# Mutating a minibinder against Rpo10

The target is DNA-directed RNA polymerase subunit Rpo10 from Pyrobaculum arsenaticum.

Target sequence: MIIPVRCFTCGKPLGHLYAVFKQRVLAGEHPGKVLDDLGLVRYCCRRTLMAHVEWIDDVLIYEKR

Starting binder sequence: SGNPEDDITPESIKKAMKRVKEKGPESVKELFENILEEFNDFVDELVEKHGLKSLKEIDDLTWLAAKKMKPHVKKLMKEFVEEQEKKKKNN

Co-folded model of the target and the binder:
């Protein structure tokens, strides 16, 4: 599973926040604003979510196989 | 120049993707994890080089880097899967 369960750097659990982050960013909200609302202050956590939202659709098509 | 965004170039990204390939990932999952590790290193280097301190500056750089890397990530994933499929076909 590639969905981010934890921050890749510090290991903070992120799995429960990813869906909300993705939904709001895809709806047009600025990623920094959403991350602030979710209480994520360390940039390692912030960039883990940003990279997954940006790239995950291009990766998941290969995971189905 | 002092603008970190100018350091996000096709050449720098291609170099980063080459480093990912050299790690020799054996699965799509491992490849993606190596790409994430390389992305983190790429962004950290720029943040340190340019002395970025604010979350806004770092967020904006990170988001831009992710967007600029996306076509290269997509290409690397496609090439990896195609190579795996050739191995299966050759028995």
């Amino acid at each position: 599973m590639i969905i981010p369960v934890r921050c890749f750097t510090c290991g903070k659990p992120l799995g429960h926040l990813y869906a909300v982050f993705k939904q709001r960013v895809l709806a047009g909200e600025h990623p920094g604003k959403v991350l602030d609302d979710l209480g994520l202050v360390r940039y390692c956590c912030r960039r883990t979510l940003m990279a997954h939202v940006e790239w995950i659709d291009d990766v998941l098509i290969y995971e189905k196989r | 120049s002092g603008n970190p965004e100018d350091d996000i170039t096709p050449e720098s990204i291609k170099k980063a993707m080459k480093r990912v390939k050299e790690k020799g990932p054996e699965s799509v999952k491992e490849l993606f994890e190596n790409i994430l590790e390389e992305f983190n290193d790429f962004v950290d280097e720029l943040v340190e080089k340019h002395g970025l301190k604010s979350l806004k500056e770092i967020d904006d750089l990170t988001w831009l880097a992710a967007k600029k890397m996306k076509p290269h990530v997509k290409k690397l994933m496609k090439e990896f899967v195609e190579e795996q499929e050739k191995k299966k076909k050759n028995n």

All structures and binding effects described here are predicted by computation, and none has been measured.

## 1. T62Y

Q: What happens when binder Thr62 becomes tyrosine?

A: T62Y is predicted to bind more weakly than the starting design, which remains the reference. Both side chains lie against target Arg47 and Met50, and tyrosine adds a hydrogen bond to that arginine. However, binder Met69 loses target Trp55, suggesting that the ring disturbs the fit farther along helix 3.

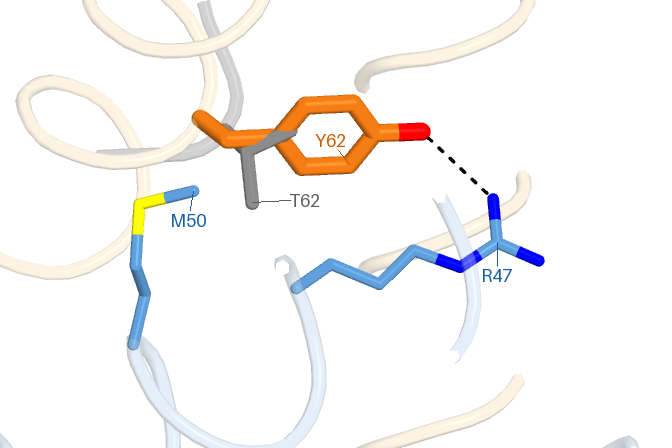
T62Y beside target Arg47 and Met50, with the old side chain gray, the new one orange and target residues blue. Each close-up shows one of several predicted models, with close polar atoms joined by dashes; only those that persist from model to model count as bonds in the text.

## 2. D60N

Q: Does the charge on binder Asp60 matter?

A: D60N leaves predicted binding about the same and is not kept. The aspartate only grazes target His30, and asparagine has no lasting partner, so there seems little to lose.

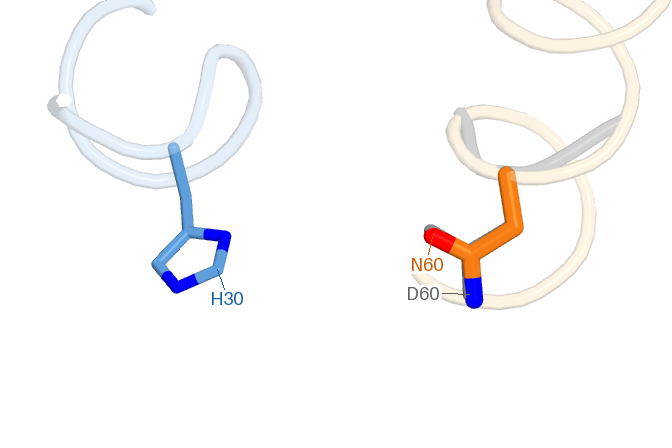
D60N near target His30.

## 3. D44W

Q: What if tryptophan replaces Asp44 in binder helix 2?

A: The calculation is indifferent to D44W, and the reference stands. A salt bridge to target Arg47 gives way to packing against target Tyr43, perhaps an even trade.

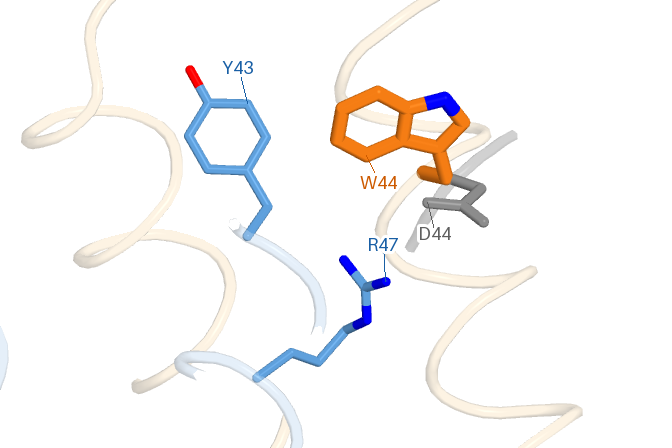
D44W with target Tyr43 and Arg47.

## 4. D44W+K67G+V81T

Q: How does that tryptophan fare alongside two helix 3 mutations?

A: D44W+K67G+V81T is expected to bind much like the reference and is set aside. Binder Trp44 again meets target Tyr43, and Thr81 keeps valine's contact with target Tyr62. Binder Gly67 gives up the salt bridge to target Glu54, which appears dispensable in this combination.

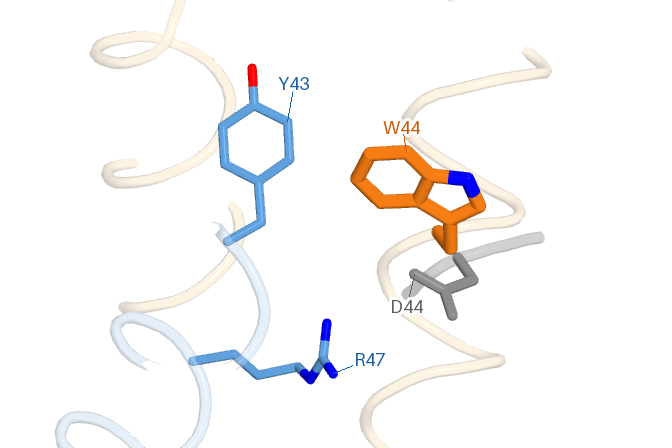
D44W in the combined variant, with target Tyr43 and Arg47.

## 5. E33V+L55A+K67I

Q: What if two charged residues turn nonpolar and a leucine shrinks?

A: E33V+L55A+K67I is disfavored by the calculation. Binder Val33 still touches target Phe8, but Ala55 no longer reaches target Arg46, and Ile67 cannot form the salt bridge to target Glu54. Either loss could contribute.

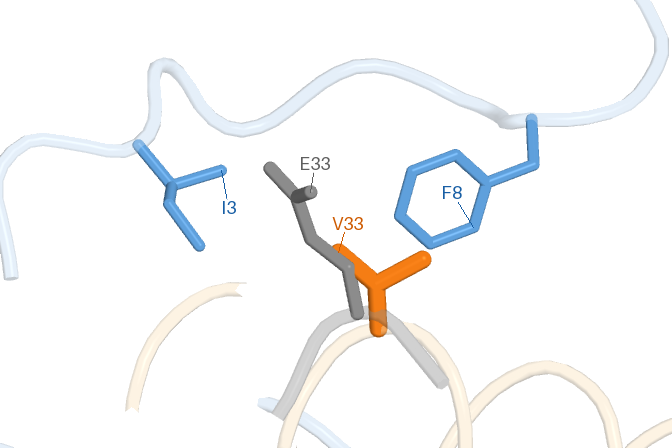
E33V near target Ile3 and Phe8.

## 6. A66Y

Q: How does an aromatic ring fare in place of binder Ala66?

A: A66Y is predicted to destabilize the complex. Alanine sits against target Glu54 and Trp55, while tyrosine packs with target Ala51 and Trp55 and hydrogen-bonds to the Glu54 backbone. The backbone hydrogen bond to target Trp55 and binder Lys67's salt bridge both disappear, so the ring may be too bulky.

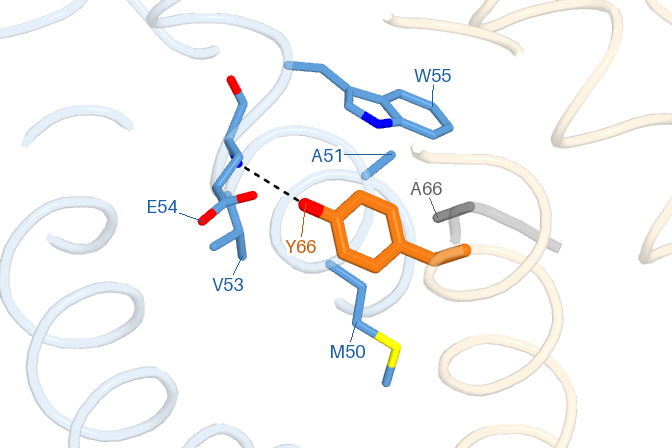
A66Y among target Met50, Ala51, Val53, Glu54 and Trp55.

## 7. I58M+A66I+K68R

Q: What about isoleucine there, with two other helix 3 mutations?

A: I58M+A66I+K68R is predicted to bind more tightly and becomes the reference. Binder Ile66 keeps alanine's contacts, including the backbone hydrogen bond, and also reaches target Met50 and Ala51. Binder Met58 stays against target Tyr43, and position 68 still has no partner. Fuller nonpolar packing at 66 is a plausible cause, though it is not tested alone.

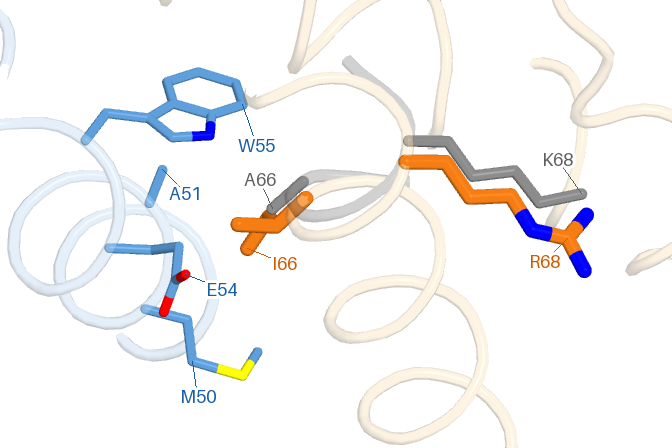
A66I and K68R, with target Met50, Ala51, Glu54 and Trp55.

## 8. F39H+I66A+M77F

Q: What if alanine returns while binder Phe39 and Met77 also change?

A: F39H+I66A+M77F is expected to be a weaker binder. Binder Ala66 lets go of target Met50 and Ala51, and His39 keeps target Trp55 but loses Arg47 and Ala51. Binder Phe77 covers target Val59 and Tyr62 as methionine does. Thinner packing around target Ala51 may be responsible.

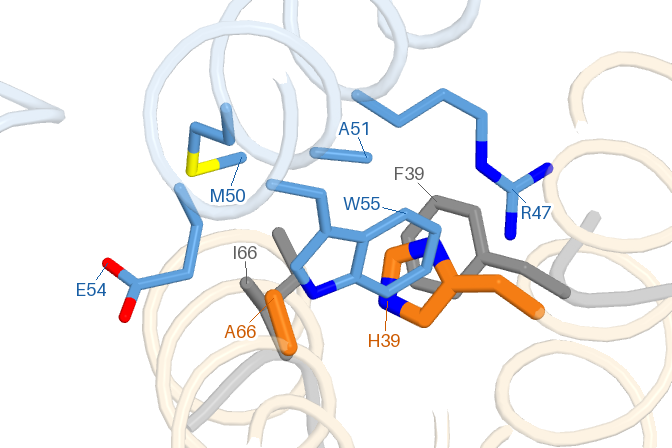
I66A and F39H, with target Arg47, Met50, Ala51, Glu54 and Trp55.

## 9. D44Y+M58L+K78L

Q: How do a tyrosine and two leucines affect the interface?

A: D44Y+M58L+K78L is predicted to diminish binding. Binder Tyr44 loses the salt bridge to target Arg47 and, unlike tryptophan, finds no substitute contact, which may be the cost. Binder Leu58 stays on target Tyr43, and Leu78 settles against target Tyr62, which lysine only brushes.

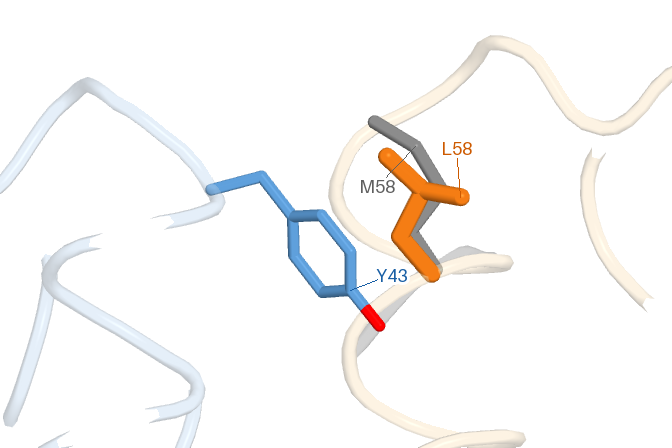
M58L beside target Tyr43.

## 10. F39H+K70R

Q: What happens when binder His39 is paired with arginine at 70?

A: Predicted binding hardly moves with F39H+K70R, so the reference stays. Histidine again loses target Arg47 and Ala51. Binder Arg70 keeps lysine's contacts with target Glu54 and Trp55 and adds a salt bridge to target Asp58. The effects may cancel, or both may be small.

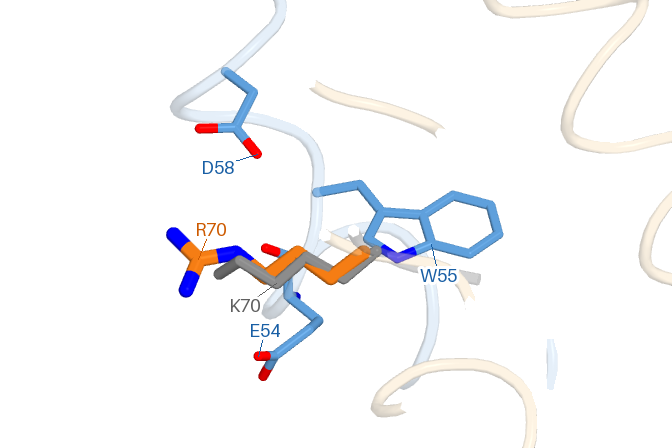
K70R with target Glu54, Trp55 and Asp58.

## 11. E33L+D44Q+M77F

Q: What if two acids are neutralized and binder Met77 becomes aromatic?

A: The calculation disfavors E33L+D44Q+M77F. Binder Gln44 holds target Arg47 by a hydrogen bond instead of a salt bridge, Leu33 meets target Pro4, and Phe77 keeps methionine's partners. Binder Leu36 also comes away from target Phe8 and His52, so helix 2 may sit less well, but no single mutation can be blamed.

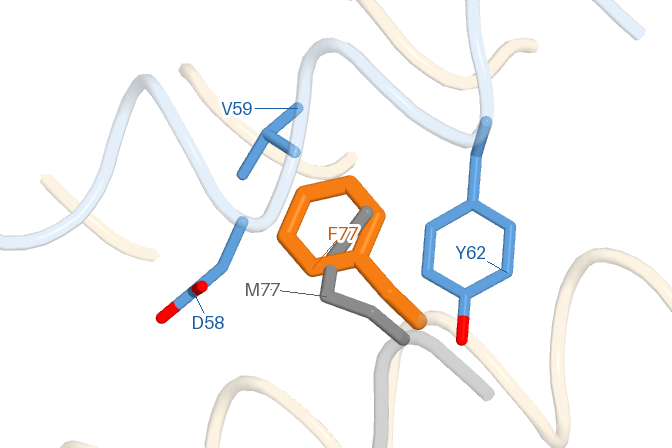
M77F near target Asp58, Val59 and Tyr62.

## 12. F32Y

Q: What does adding a hydroxyl to binder Phe32 do?

A: F32Y is predicted to boost binding slightly and is carried forward. This helix 2 ring still rests against target His52, Trp55, Ile56 and Val59, and now hydrogen-bonds to that histidine. The new bond probably supplies the small gain, although binder Leu36 loses contact with the same residue.

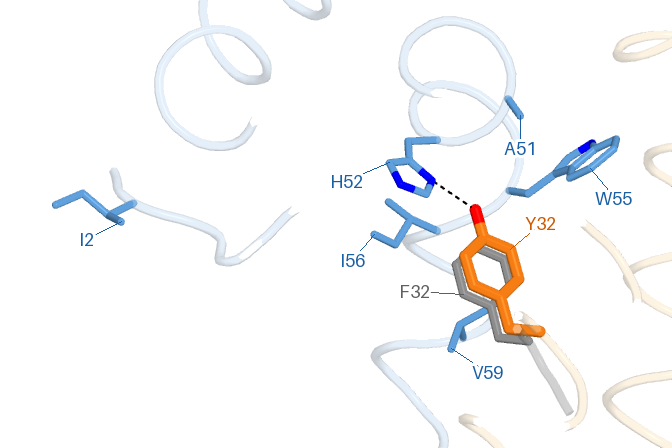
F32Y among target His52, Trp55, Ile56 and Val59.

## 13. K67Y

Q: How does tyrosine fare in place of binder Lys67?

A: K67Y is predicted to bind far more weakly. The salt bridge to target Glu54 goes, binder Asp59 loses target Met50, and binder Trp63 loses target Val25. Since variant 4 tolerates glycine here, the missing bridge is unlikely to be the whole explanation, and the ring may unsettle nearby packing.

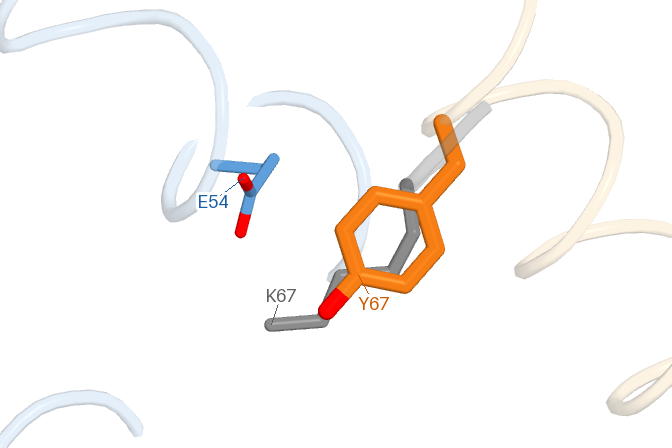
K67Y beside target Glu54.

## 14. K21R+N91Q

Q: Do conservative mutations in helix 1 and at the binder's C-terminus matter?

A: K21R+N91Q is about neutral in the calculation and is not kept. Neither position has a lasting contact with the target, before or after.

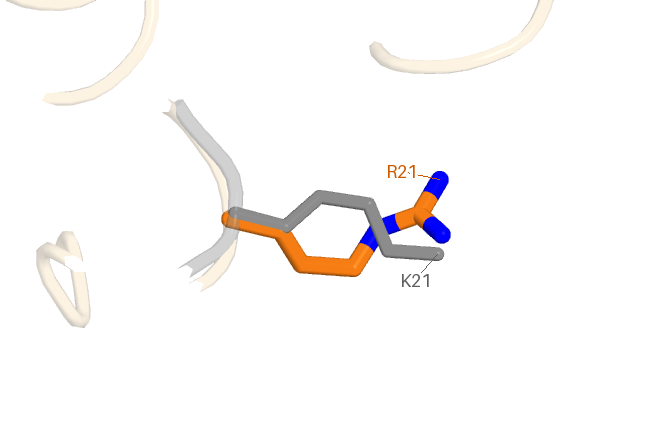
K21R, with no target residue close enough to be drawn.

## 15. V43K

Q: What if binder Val43, in helix 2, becomes lysine?

A: V43K is expected to make a weaker binder. Valine lies against target Arg47, whereas lysine finds no partner, plausibly because the two positive charges repel. Binder Thr62 also loses a hydrogen bond to target Tyr43.

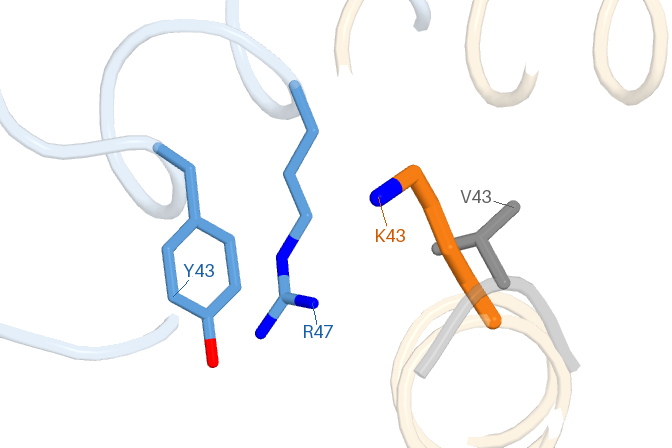
V43K near target Tyr43 and Arg47.

## 16. A16V+N91Q

Q: What happens when the terminal glutamine accompanies a different helix 1 mutation?

A: A16V+N91Q is predicted to stabilize the complex and becomes the reference. Neither position engages the target, so the contacts do not explain the gain. Variant 14 also contains N91Q and is neutral, which points tentatively to an indirect effect of binder Val16.

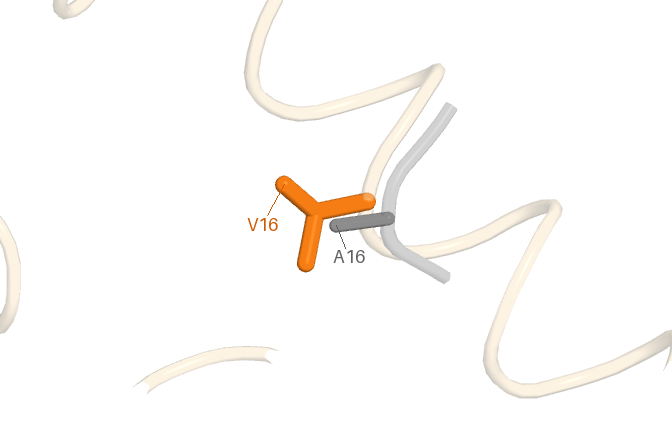
A16V, with no target residue close enough to be drawn.

## 17. V28R

Q: What does arginine do in place of binder Val28, in helix 2?

A: V28R makes little predicted difference and is set aside. Arginine retains the packing with target Val59 and Tyr62 and adds hydrogen bonds to the backbone of target Asp58 and Val59. Binder Met77 and Val81 lose target Tyr62, possibly offsetting those bonds.

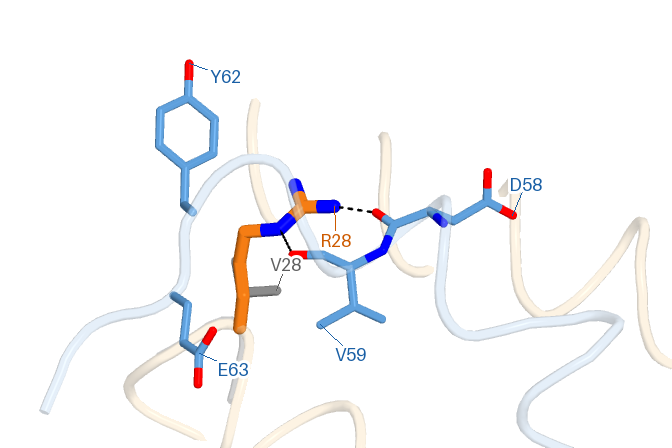
V28R with target Asp58, Val59, Tyr62 and Glu63.

## 18. L55Y+D60H

Q: How do two new rings in binder helix 3 fare?

A: L55Y+D60H is predicted to diminish binding. Binder Tyr55 keeps leucine's contacts with target Tyr43 and Arg46, and adds packing and a backbone hydrogen bond at target Val41. Binder His60 loses the hydrogen bond that Asp60 makes to target His30 in this reference. That loss or the added bulk could be responsible.

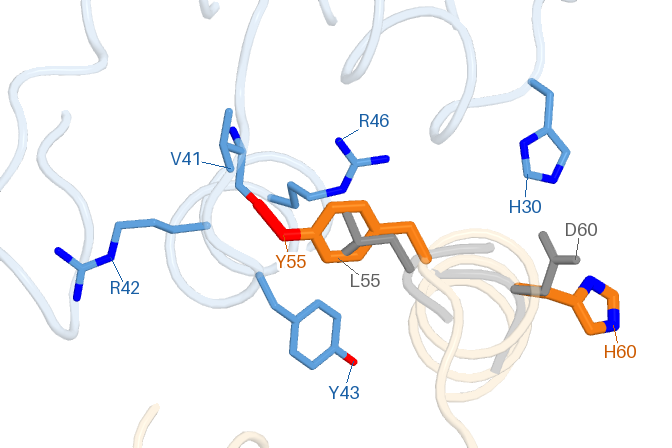
L55Y and D60H, with target His30, Val41, Arg42, Tyr43 and Arg46.

## 19. S27T+D41R+K86A

Q: What comes of mutations spread over a loop and helices 2 and 3?

A: S27T+D41R+K86A is expected to bind about as well as the reference, which is retained. None of these binder positions holds a contact with the target, which may be why even a charge reversal is tolerated.

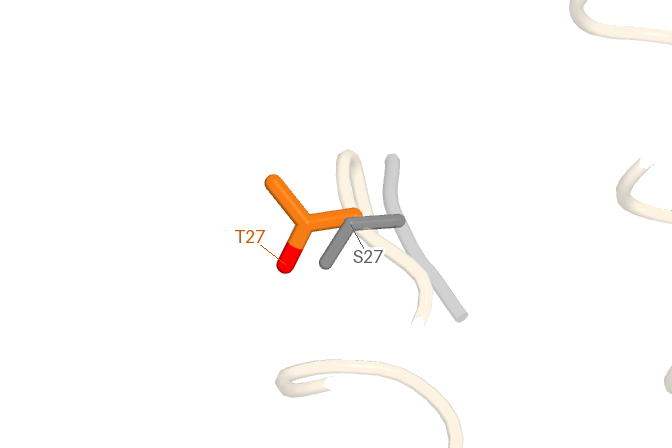
S27T, with no target residue close enough to be drawn.

## The resulting design

The best design is variant 16, which carries A16V+F32Y+I58M+A66I+K68R+N91Q. The calculation favors it over the start by a wide margin, and its interface is predicted with confidence.

Final binder sequence: SGNPEDDITPESIKKVMKRVKEKGPESVKELYENILEEFNDFVDELVEKHGLKSLKEMDDLTWLAIKRMKPHVKKLMKEFVEEQEKKKKNQ

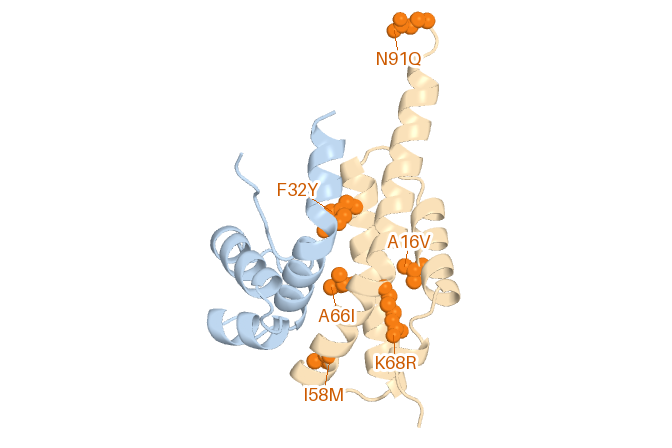
The whole final complex, with the target pale blue, the binder pale orange and side chains that differ from the start as orange spheres.

## What this target wants from a binder

The predictions favor a largely nonpolar face on helices 2 and 3, with binder Tyr32, Ile35, Leu36, Phe39, Ile66, Met69 and Val73 gathered around target Trp55. Position 32 does slightly better with a ring that can also hydrogen-bond to target His52. Position 66 appears to suit a medium aliphatic side chain that reaches target Met50 and Ala51. On either side, binder Leu55 and Met58 cover target Tyr43, binder Trp63 covers target Met50, and binder Met77 and Val81 meet target Tyr62.

The favored design also matches charges, pairing binder Asp44 and Asp59 with target Arg47 and Arg46, and binder Lys70 and Lys74 with target Glu54 and Asp58. The salt bridge at 44 can apparently be traded for tryptophan packing.

The predictions argue against tyrosine at binder positions 62, 66 and especially 67, and against lysine at 43, beside target Arg47. A new hydrogen bond is not enough to make a variant favored, so it should be weighed against any packing lost around it.